Biochemist: The target is a cupin type-2 domain-containing protein from Parahaliea mediterranea.

Target sequence: MCSLDEIKERLTGEPVEYLEFMRLPSLSCGLYRLGKGSNDMQSPHDDDEVYYVLEGHAMMEIGGERKSVGPGSIVFVGATESHSFFEIDEDMLLLVFFAAASPLVQDSKSRATRYDRFRREAPN

Starting minibinder: MILIVVSGGKVYVYDLKRRDGRFEIELLERDSDDDDEEQERRARRYVRLIAKIMEIIERLLNN

In silico complex, binder last:
């Protein structure tokens, strides 16, 4: 497994950038940069998401509620839930994990089809 | 540590603690009237995923 420092060196310096560096059958992880003052306009995804804040501070809007996040914050966002980061006061760096949503899958054929949808729906 | 969970259009705040090599959670905020067993089951599933993810994070930070 690469170190976090090695992965950070792969970022190109764009103000909004996502770099996937790990992909397993049911879990992927990437490094997400949100520059100060940037606008994180995401659509809901079909996967469950977990954010881990490495650097920076922002607010998250989740449905009708607002929560502050900073280094060490961890946020689980269930599949299809609306969310966004705003009031990005410092350059933010996050780990983002995408995990298979709650399975409605009952057999191996359905699991294979579901895996293909997850890859199509992944952000980047 | 603080775990924020967004599920079913609701937000939950937990305290996530490491004890004896395992993660344990305690609900800190429940502003909805949702106190049913379904929320408990959902929280437990999320904690298992979070525990796996935290192991990955710890390896990344310690390498």

Structural biologist: Every structure and every effect on binding here is computed, not measured.

Biochemist: What happens with K52→Y and I53→E in the binder's helix?

Structural biologist: K52 only grazes target L27, while I53 rests against target V50 and F97. Computed binding goes down sharply, and the mutant has no reliable placement. A carboxylate probably suits that hydrophobic patch poorly, though the tyrosine may contribute.

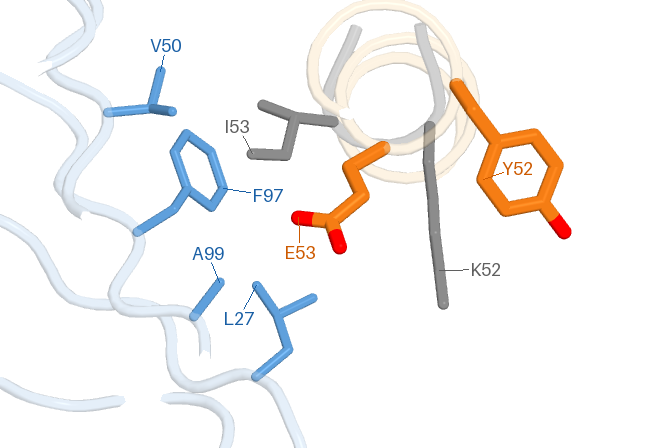
Binder mutations I53→E and K52→Y near target L27, V50 and F97, with old side chains gray, new ones orange and target residues blue. Throughout, dashed lines are the polar contacts of just the one model drawn; the text goes by what most predictions agree on, which may be fewer bonds.

Biochemist: How about L3→D with I50→R?

Structural biologist: L3, on the binder's first strand, touches target I74; I50, on the helix, touches target V50 and I74. The modelled interface deteriorates. Both replacements still reach I74, but the V50 contact and several others disappear. Charges on this nonpolar surface are a plausible cause.

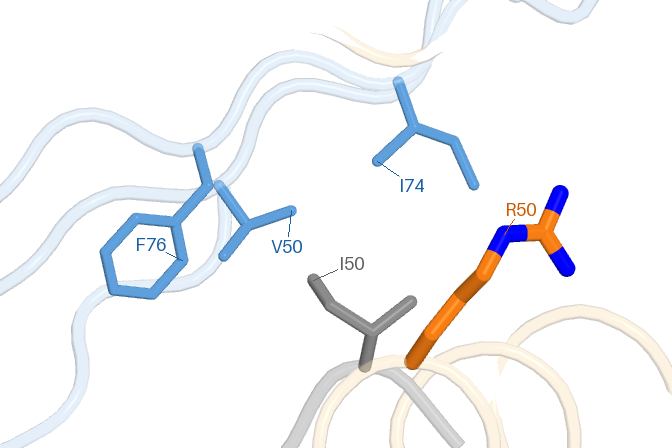
Binder I50→R beside target V50, I74 and F76.

Biochemist: And Y46→F together with I53→A?

Structural biologist: The binder's Y46 lies on target F76, and I53 on target V50 and F97. This pair is expected to hurt badly, leaving the binding mode uncertain. Alanine would leave a hydrophobic gap, but the missing tyrosine hydroxyl could matter too.

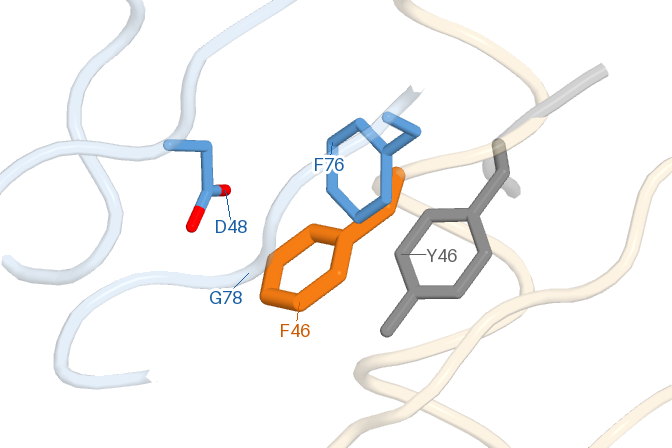
Binder Y46→F with target D48, F76 and G78.

Biochemist: What do V6→Y and G9→N do?

Structural biologist: V6 contacts target I62, V77 and E81, with backbone hydrogen bonds to target F76 and G78. In the following loop, G9's backbone bonds to E81. Computed binding falls steeply, with no dependable pose. Tyrosine may be too bulky, or the turn may need glycine's flexibility.

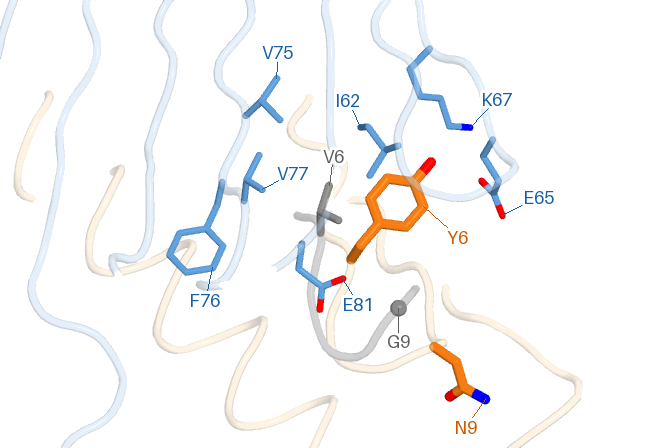
Binder V6→Y and G9→N overlaid on the parent's pose, near target I62, V77 and E81.

Biochemist: Suppose the first strand takes I2→H and I4→L.

Structural biologist: I2 brushes target S73 and I74. I4 lies against target K67 and V75 and pairs its backbone with target I74 and F76. Computed binding is essentially unchanged, so the parent stays. L4 keeps those interactions, as a similar aliphatic residue might, and H2 remains peripheral.

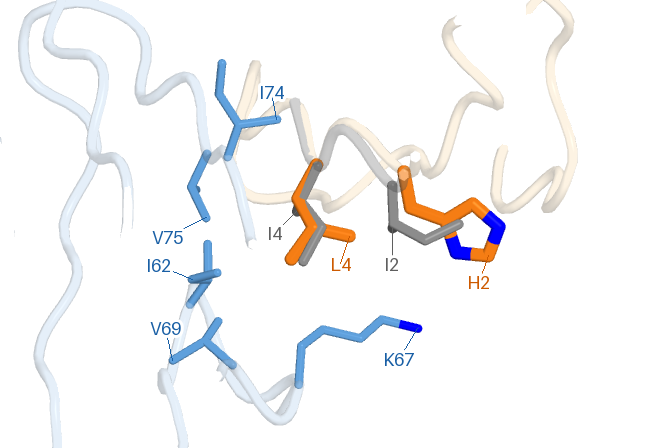
Binder I4→L and I2→H near target K67, I74 and V75.

Biochemist: What about trimming two side chains, V6→A and I50→V?

Structural biologist: V6 reaches target I62, V77 and E81, and I50 reaches target V50 and I74. The modelled interface holds about steady, and the mutations are not kept. A6 retains I62 and its backbone bonds, while V50 retains I74. The intact strand pairing may explain the tolerance.

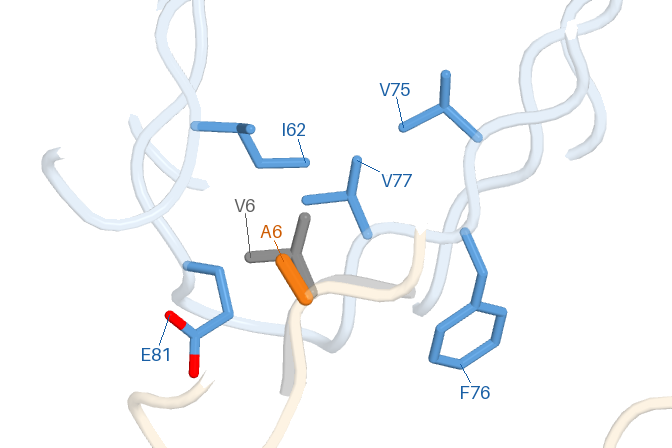
Binder V6→A beside target I62, V77 and E81.

Biochemist: How does the mutant with V5→E and L60→D fare?

Structural biologist: V5 sits on target F76, and L60, near the helix's end, nestles among target M1, F21 and L95. The mutations are expected to reduce affinity greatly, and no convincing complex emerges. Either carboxylate could be costly to bury among nonpolar groups.

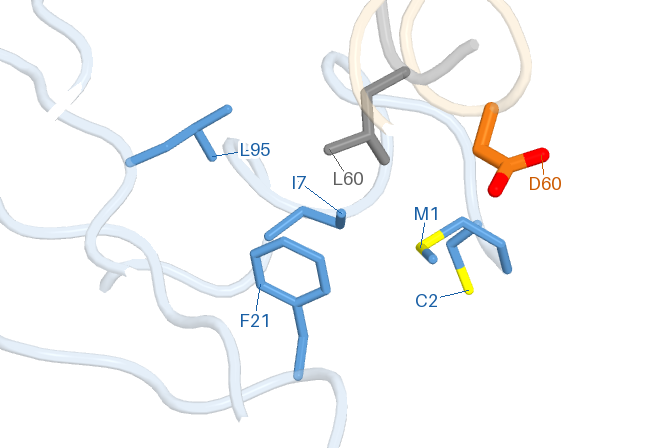
Binder L60→D with target M1, F21 and L95.

Biochemist: And I2→E with V5→M?

Structural biologist: I2 has only glancing contact with target S73 and I74, and V5 leans on target F76. Computed binding goes up, making this the new parent. E2 hardly meets the target, and M5 stays on F76. Flexible methionine may fit the ring better, but the contacts don't explain the gain, and two helix contacts actually drop out.

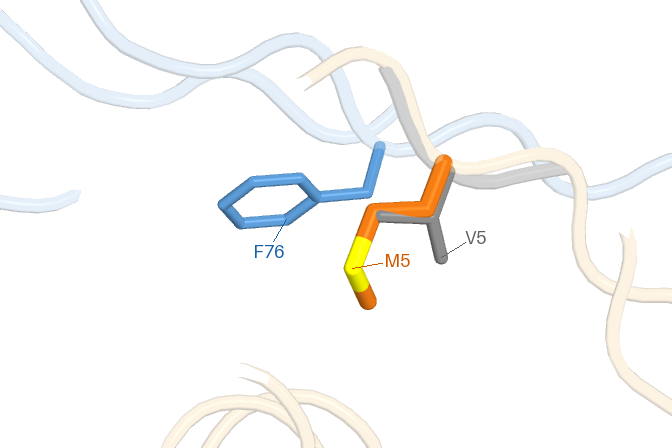
Binder V5→M next to target F76.

Biochemist: On that parent, what do V6→I and M54→Y do?

Structural biologist: V6 still meets target I62, V77 and E81; M54, on the helix, skims target Y52 and I74. They are expected to hurt. I6 preserves valine's contacts, whereas Y54 finds no consistent partner. The ring may fit poorly there, though neither mutation is isolated.

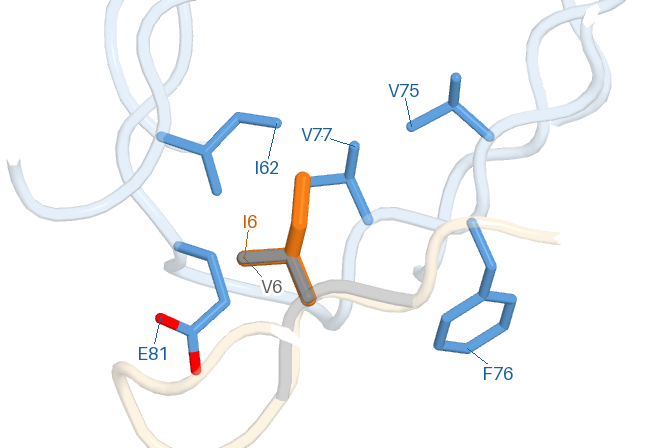
Binder V6→I near target I62, V77 and E81.

Biochemist: What about M1→Y plus Y46→F?

Structural biologist: The binder's M1 just reaches target I74, and Y46 rests on target F76. Computed binding goes down. Y1 and binder M54 now settle against I74, but F46 nearly loses F76. That loss may outweigh the added packing.

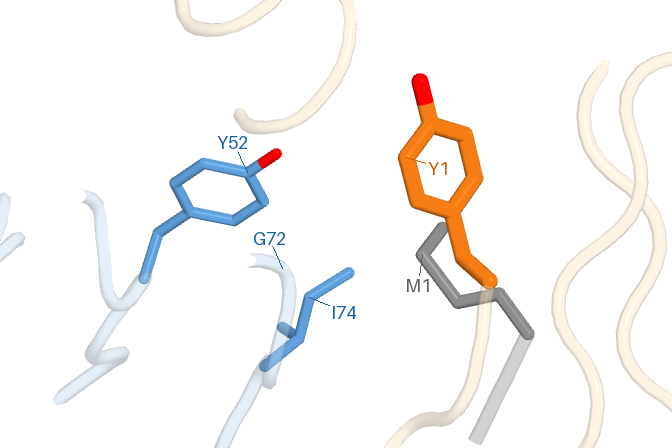
Binder M1→Y with target Y52, G72 and I74.

Biochemist: Suppose M5→V comes with E29→R.

Structural biologist: M5 contacts target F76, and E29, in a binder loop, forms a salt bridge with target K67. The modelled interface deteriorates severely, with no trustworthy pose. Since valine served in the starting design, I suspect repulsion between R29 and K67, although the reversion may add to it.

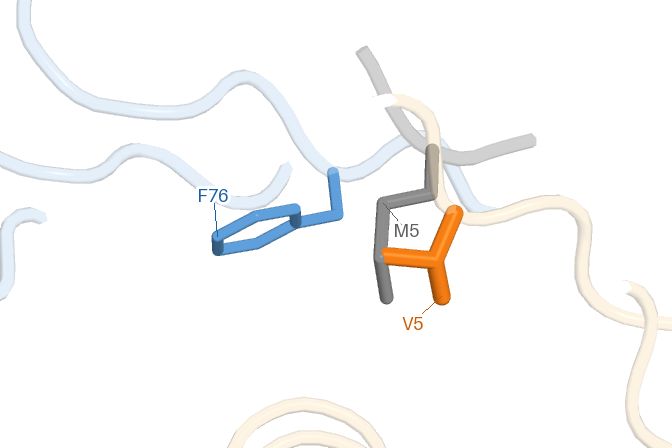
Binder M5→V beside target F76.

Biochemist: How about V6→A, this time with I53→W?

Structural biologist: V6 touches target I62, V77 and E81, and I53 now touches target L27, V50 and F97. Computed binding drops a long way. A6 keeps I62 and its backbone bonds; W53 keeps isoleucine's partners and adds target A99, which binder L49 loses. A6 was tolerated earlier, so tryptophan's bulk is the likelier problem.

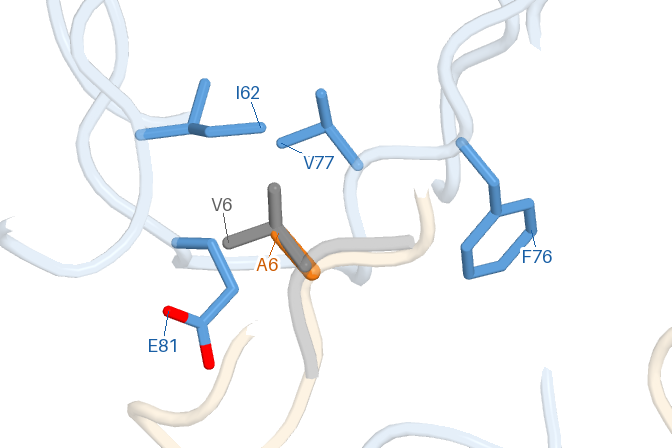
Binder V6→A among target I62, F76, V77 and E81.

Biochemist: And M5→L with Y46→K?

Structural biologist: Both original residues lie against target F76, one from the strand and one from the helix. A large reduction in affinity is expected, and the binder's position becomes uncertain. Changing both may disturb the packing around that ring, but I can't assign the loss to either.

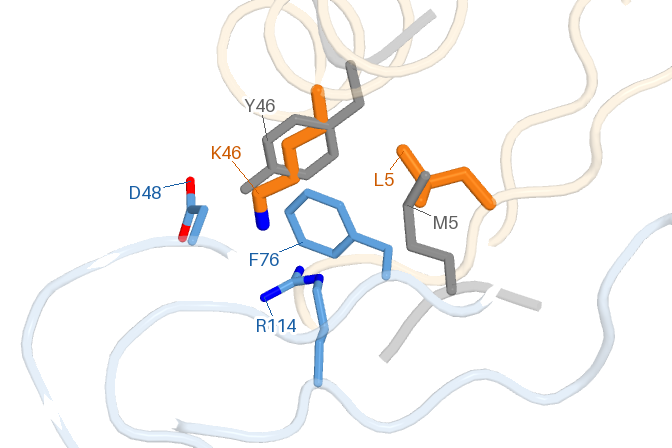
Binder Y46→K and M5→L near target D48, F76 and R114.

Biochemist: What happens with L3→E and I4→V?

Structural biologist: L3 covers target I74, while I4 meets target K67 and V75 within the paired strand. Computed binding plunges, and no clear pose remains. As with aspartate earlier, an acid at position 3 probably suits I74 poorly; the shorter valine may also weaken packing.

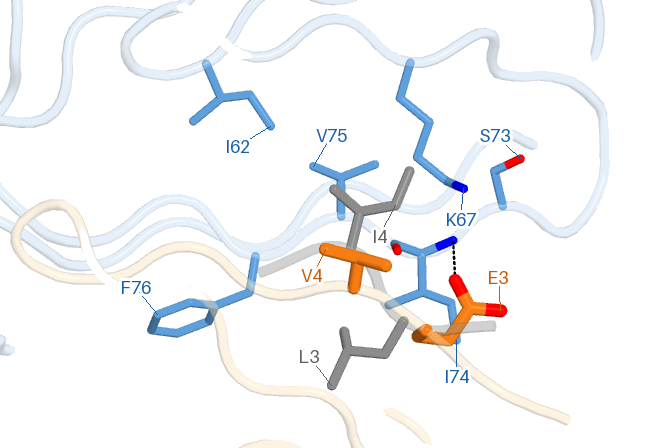
Binder I4→V and L3→E beside target K67, I74 and V75.

Biochemist: What of I4→H and K52→N?

Structural biologist: I4 contacts target K67 and V75, and in this parent K52 lies along target L27. The pair is expected to reduce affinity. H4 keeps the backbone bonds and V75 but loses K67, and N52 has no lasting contact. Both mutations remove aliphatic surface, which may be the cost.

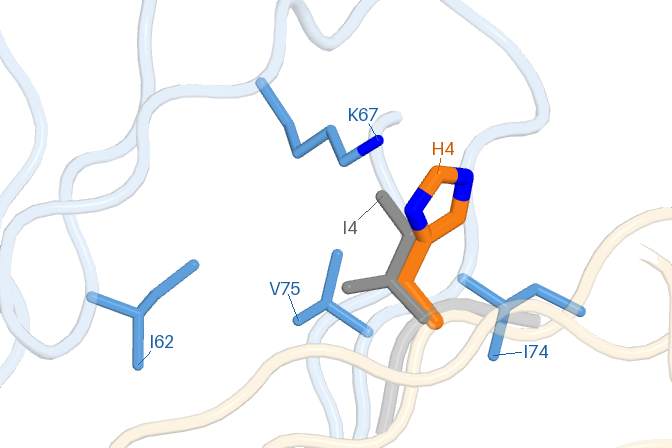
Binder I4→H with target K67, I74 and V75.

Biochemist: How does D31→R do alongside Y46→K?

Structural biologist: D31, in a binder loop, sits near the like charge of target E65, and Y46 rests on target F76. The modelled interface improves, and both mutations enter the parent. R31 forms a salt bridge with E65, and K46 forms one with target D48 while still touching F76, although binder E29 loses its bridge to target K67. Better charge matching is the likely reason, with the credit unresolved. It also casts suspicion on leucine in the earlier M5→L, Y46→K mutant.

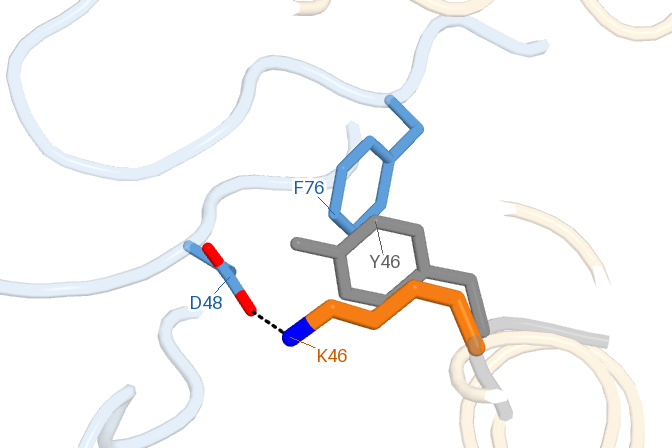
Binder Y46→K next to target D48 and F76.

Biochemist: What about I53→R and I57→V?

Structural biologist: I53 sits against target L27, V50 and F97, and I57, one helical turn along, against target Y52 and F97. These are expected to hurt greatly, and the complex has no credible pose. Arginine probably brings too much charge and length to this patch, while valine may underfill it.

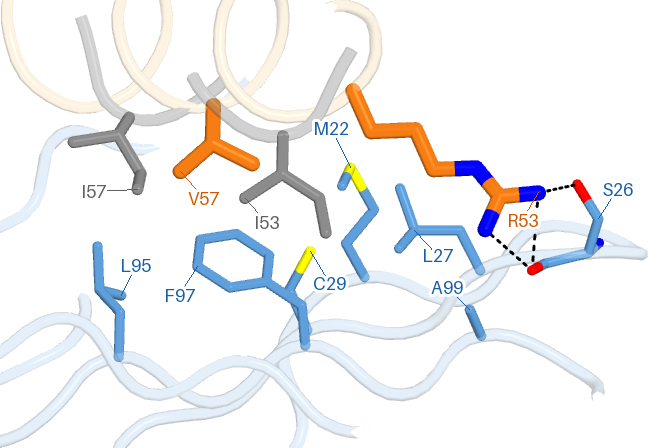
Binder I53→R and I57→V near target L27, L95 and F97.

Biochemist: And V6→L with S7→L?

Structural biologist: V6 contacts target I62, V77 and E81, whereas S7 only brushes E81. The mutations are expected to enhance affinity, and both are carried forward. L6 keeps valine's contacts and backbone bonds and adds target G63; L7 lightly touches target F76, G78 and E81. Leucine's reach may fill the site better, though either position could be responsible.

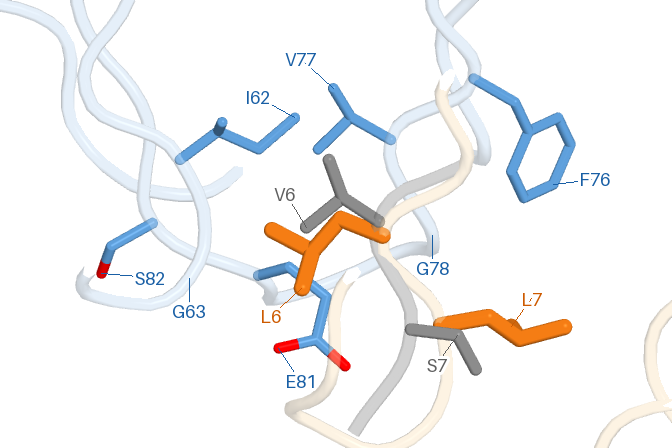
Binder V6→L and S7→L with target I62, G63, V77 and E81.

Biochemist: What do I50→V and L60→K do?

Structural biologist: I50 now rests on target F76, and L60 on target M1, F21 and L95. Computed binding goes down. The binder's V50 touches target I74 and F76. K60 trades leucine's partners for target L4 and a hydrogen bond to target C2's backbone. I50→V was tolerated in an earlier pair, so losing L60's hydrophobic contacts seems the likelier cause.

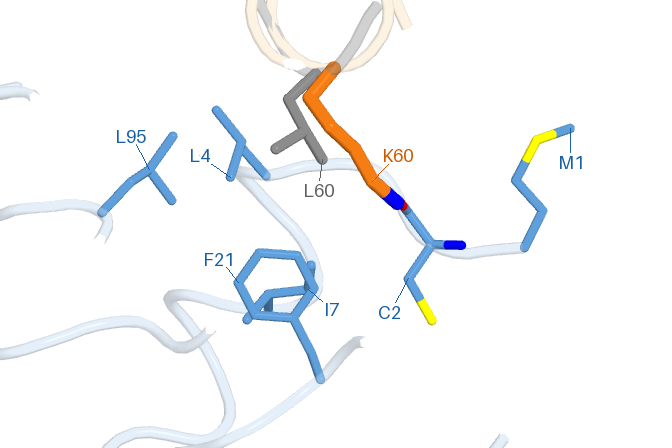
Binder L60→K near target M1, C2, L4, F21 and L95.

Biochemist: Which design comes out best overall?

Structural biologist: The one carrying I2→E, V5→M, V6→L, S7→L, D31→R and Y46→K. Its computed binding is far above the starting design's, and its interface is predicted with confidence.

Final sequence: MELIMLLGGKVYVYDLKRRDGRFEIELLERRSDDDDEEQERRARRKVRLIAKIMEIIERLLNN

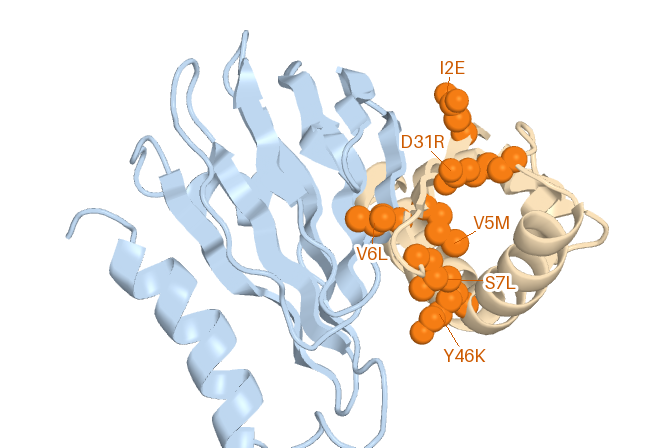
The final complex, with the target pale blue, the binder pale orange and side chains that differ from the start as orange spheres.

Biochemist: So what does this target want from a binder?

Structural biologist: The predictions favor a strand paired with the target's backbone at I74, F76 and G78, followed by a glycine turn bonding to target E81. The strand's side chains are best nonpolar: leucine at 3 against target I74, isoleucine or leucine at 4 against K67 and V75, methionine at 5 on F76, and leucine at 6 against I62 and V77.

They also favor a helix with medium-sized aliphatic residues on the hydrophobic face. Binder I53, I56 and I57 gather around target F97, I50 lies on target F76, and L60 meets target M1, F21 and L95. Position 53 looks especially demanding, since every mutant changing it fares far worse, although always with a second mutation.

Charge is favored at the edges, with lysine at 46 pairing with target D48. Arginine at 31 may relieve repulsion from target E65, though its salt bridge is not evident in the final complex. The predictions argue against charges at binder positions 3, 5, 50, 53 and 60, large aromatics at 6, 53 and 54, and a positive residue at 29 facing target K67, all inferred from paired mutations.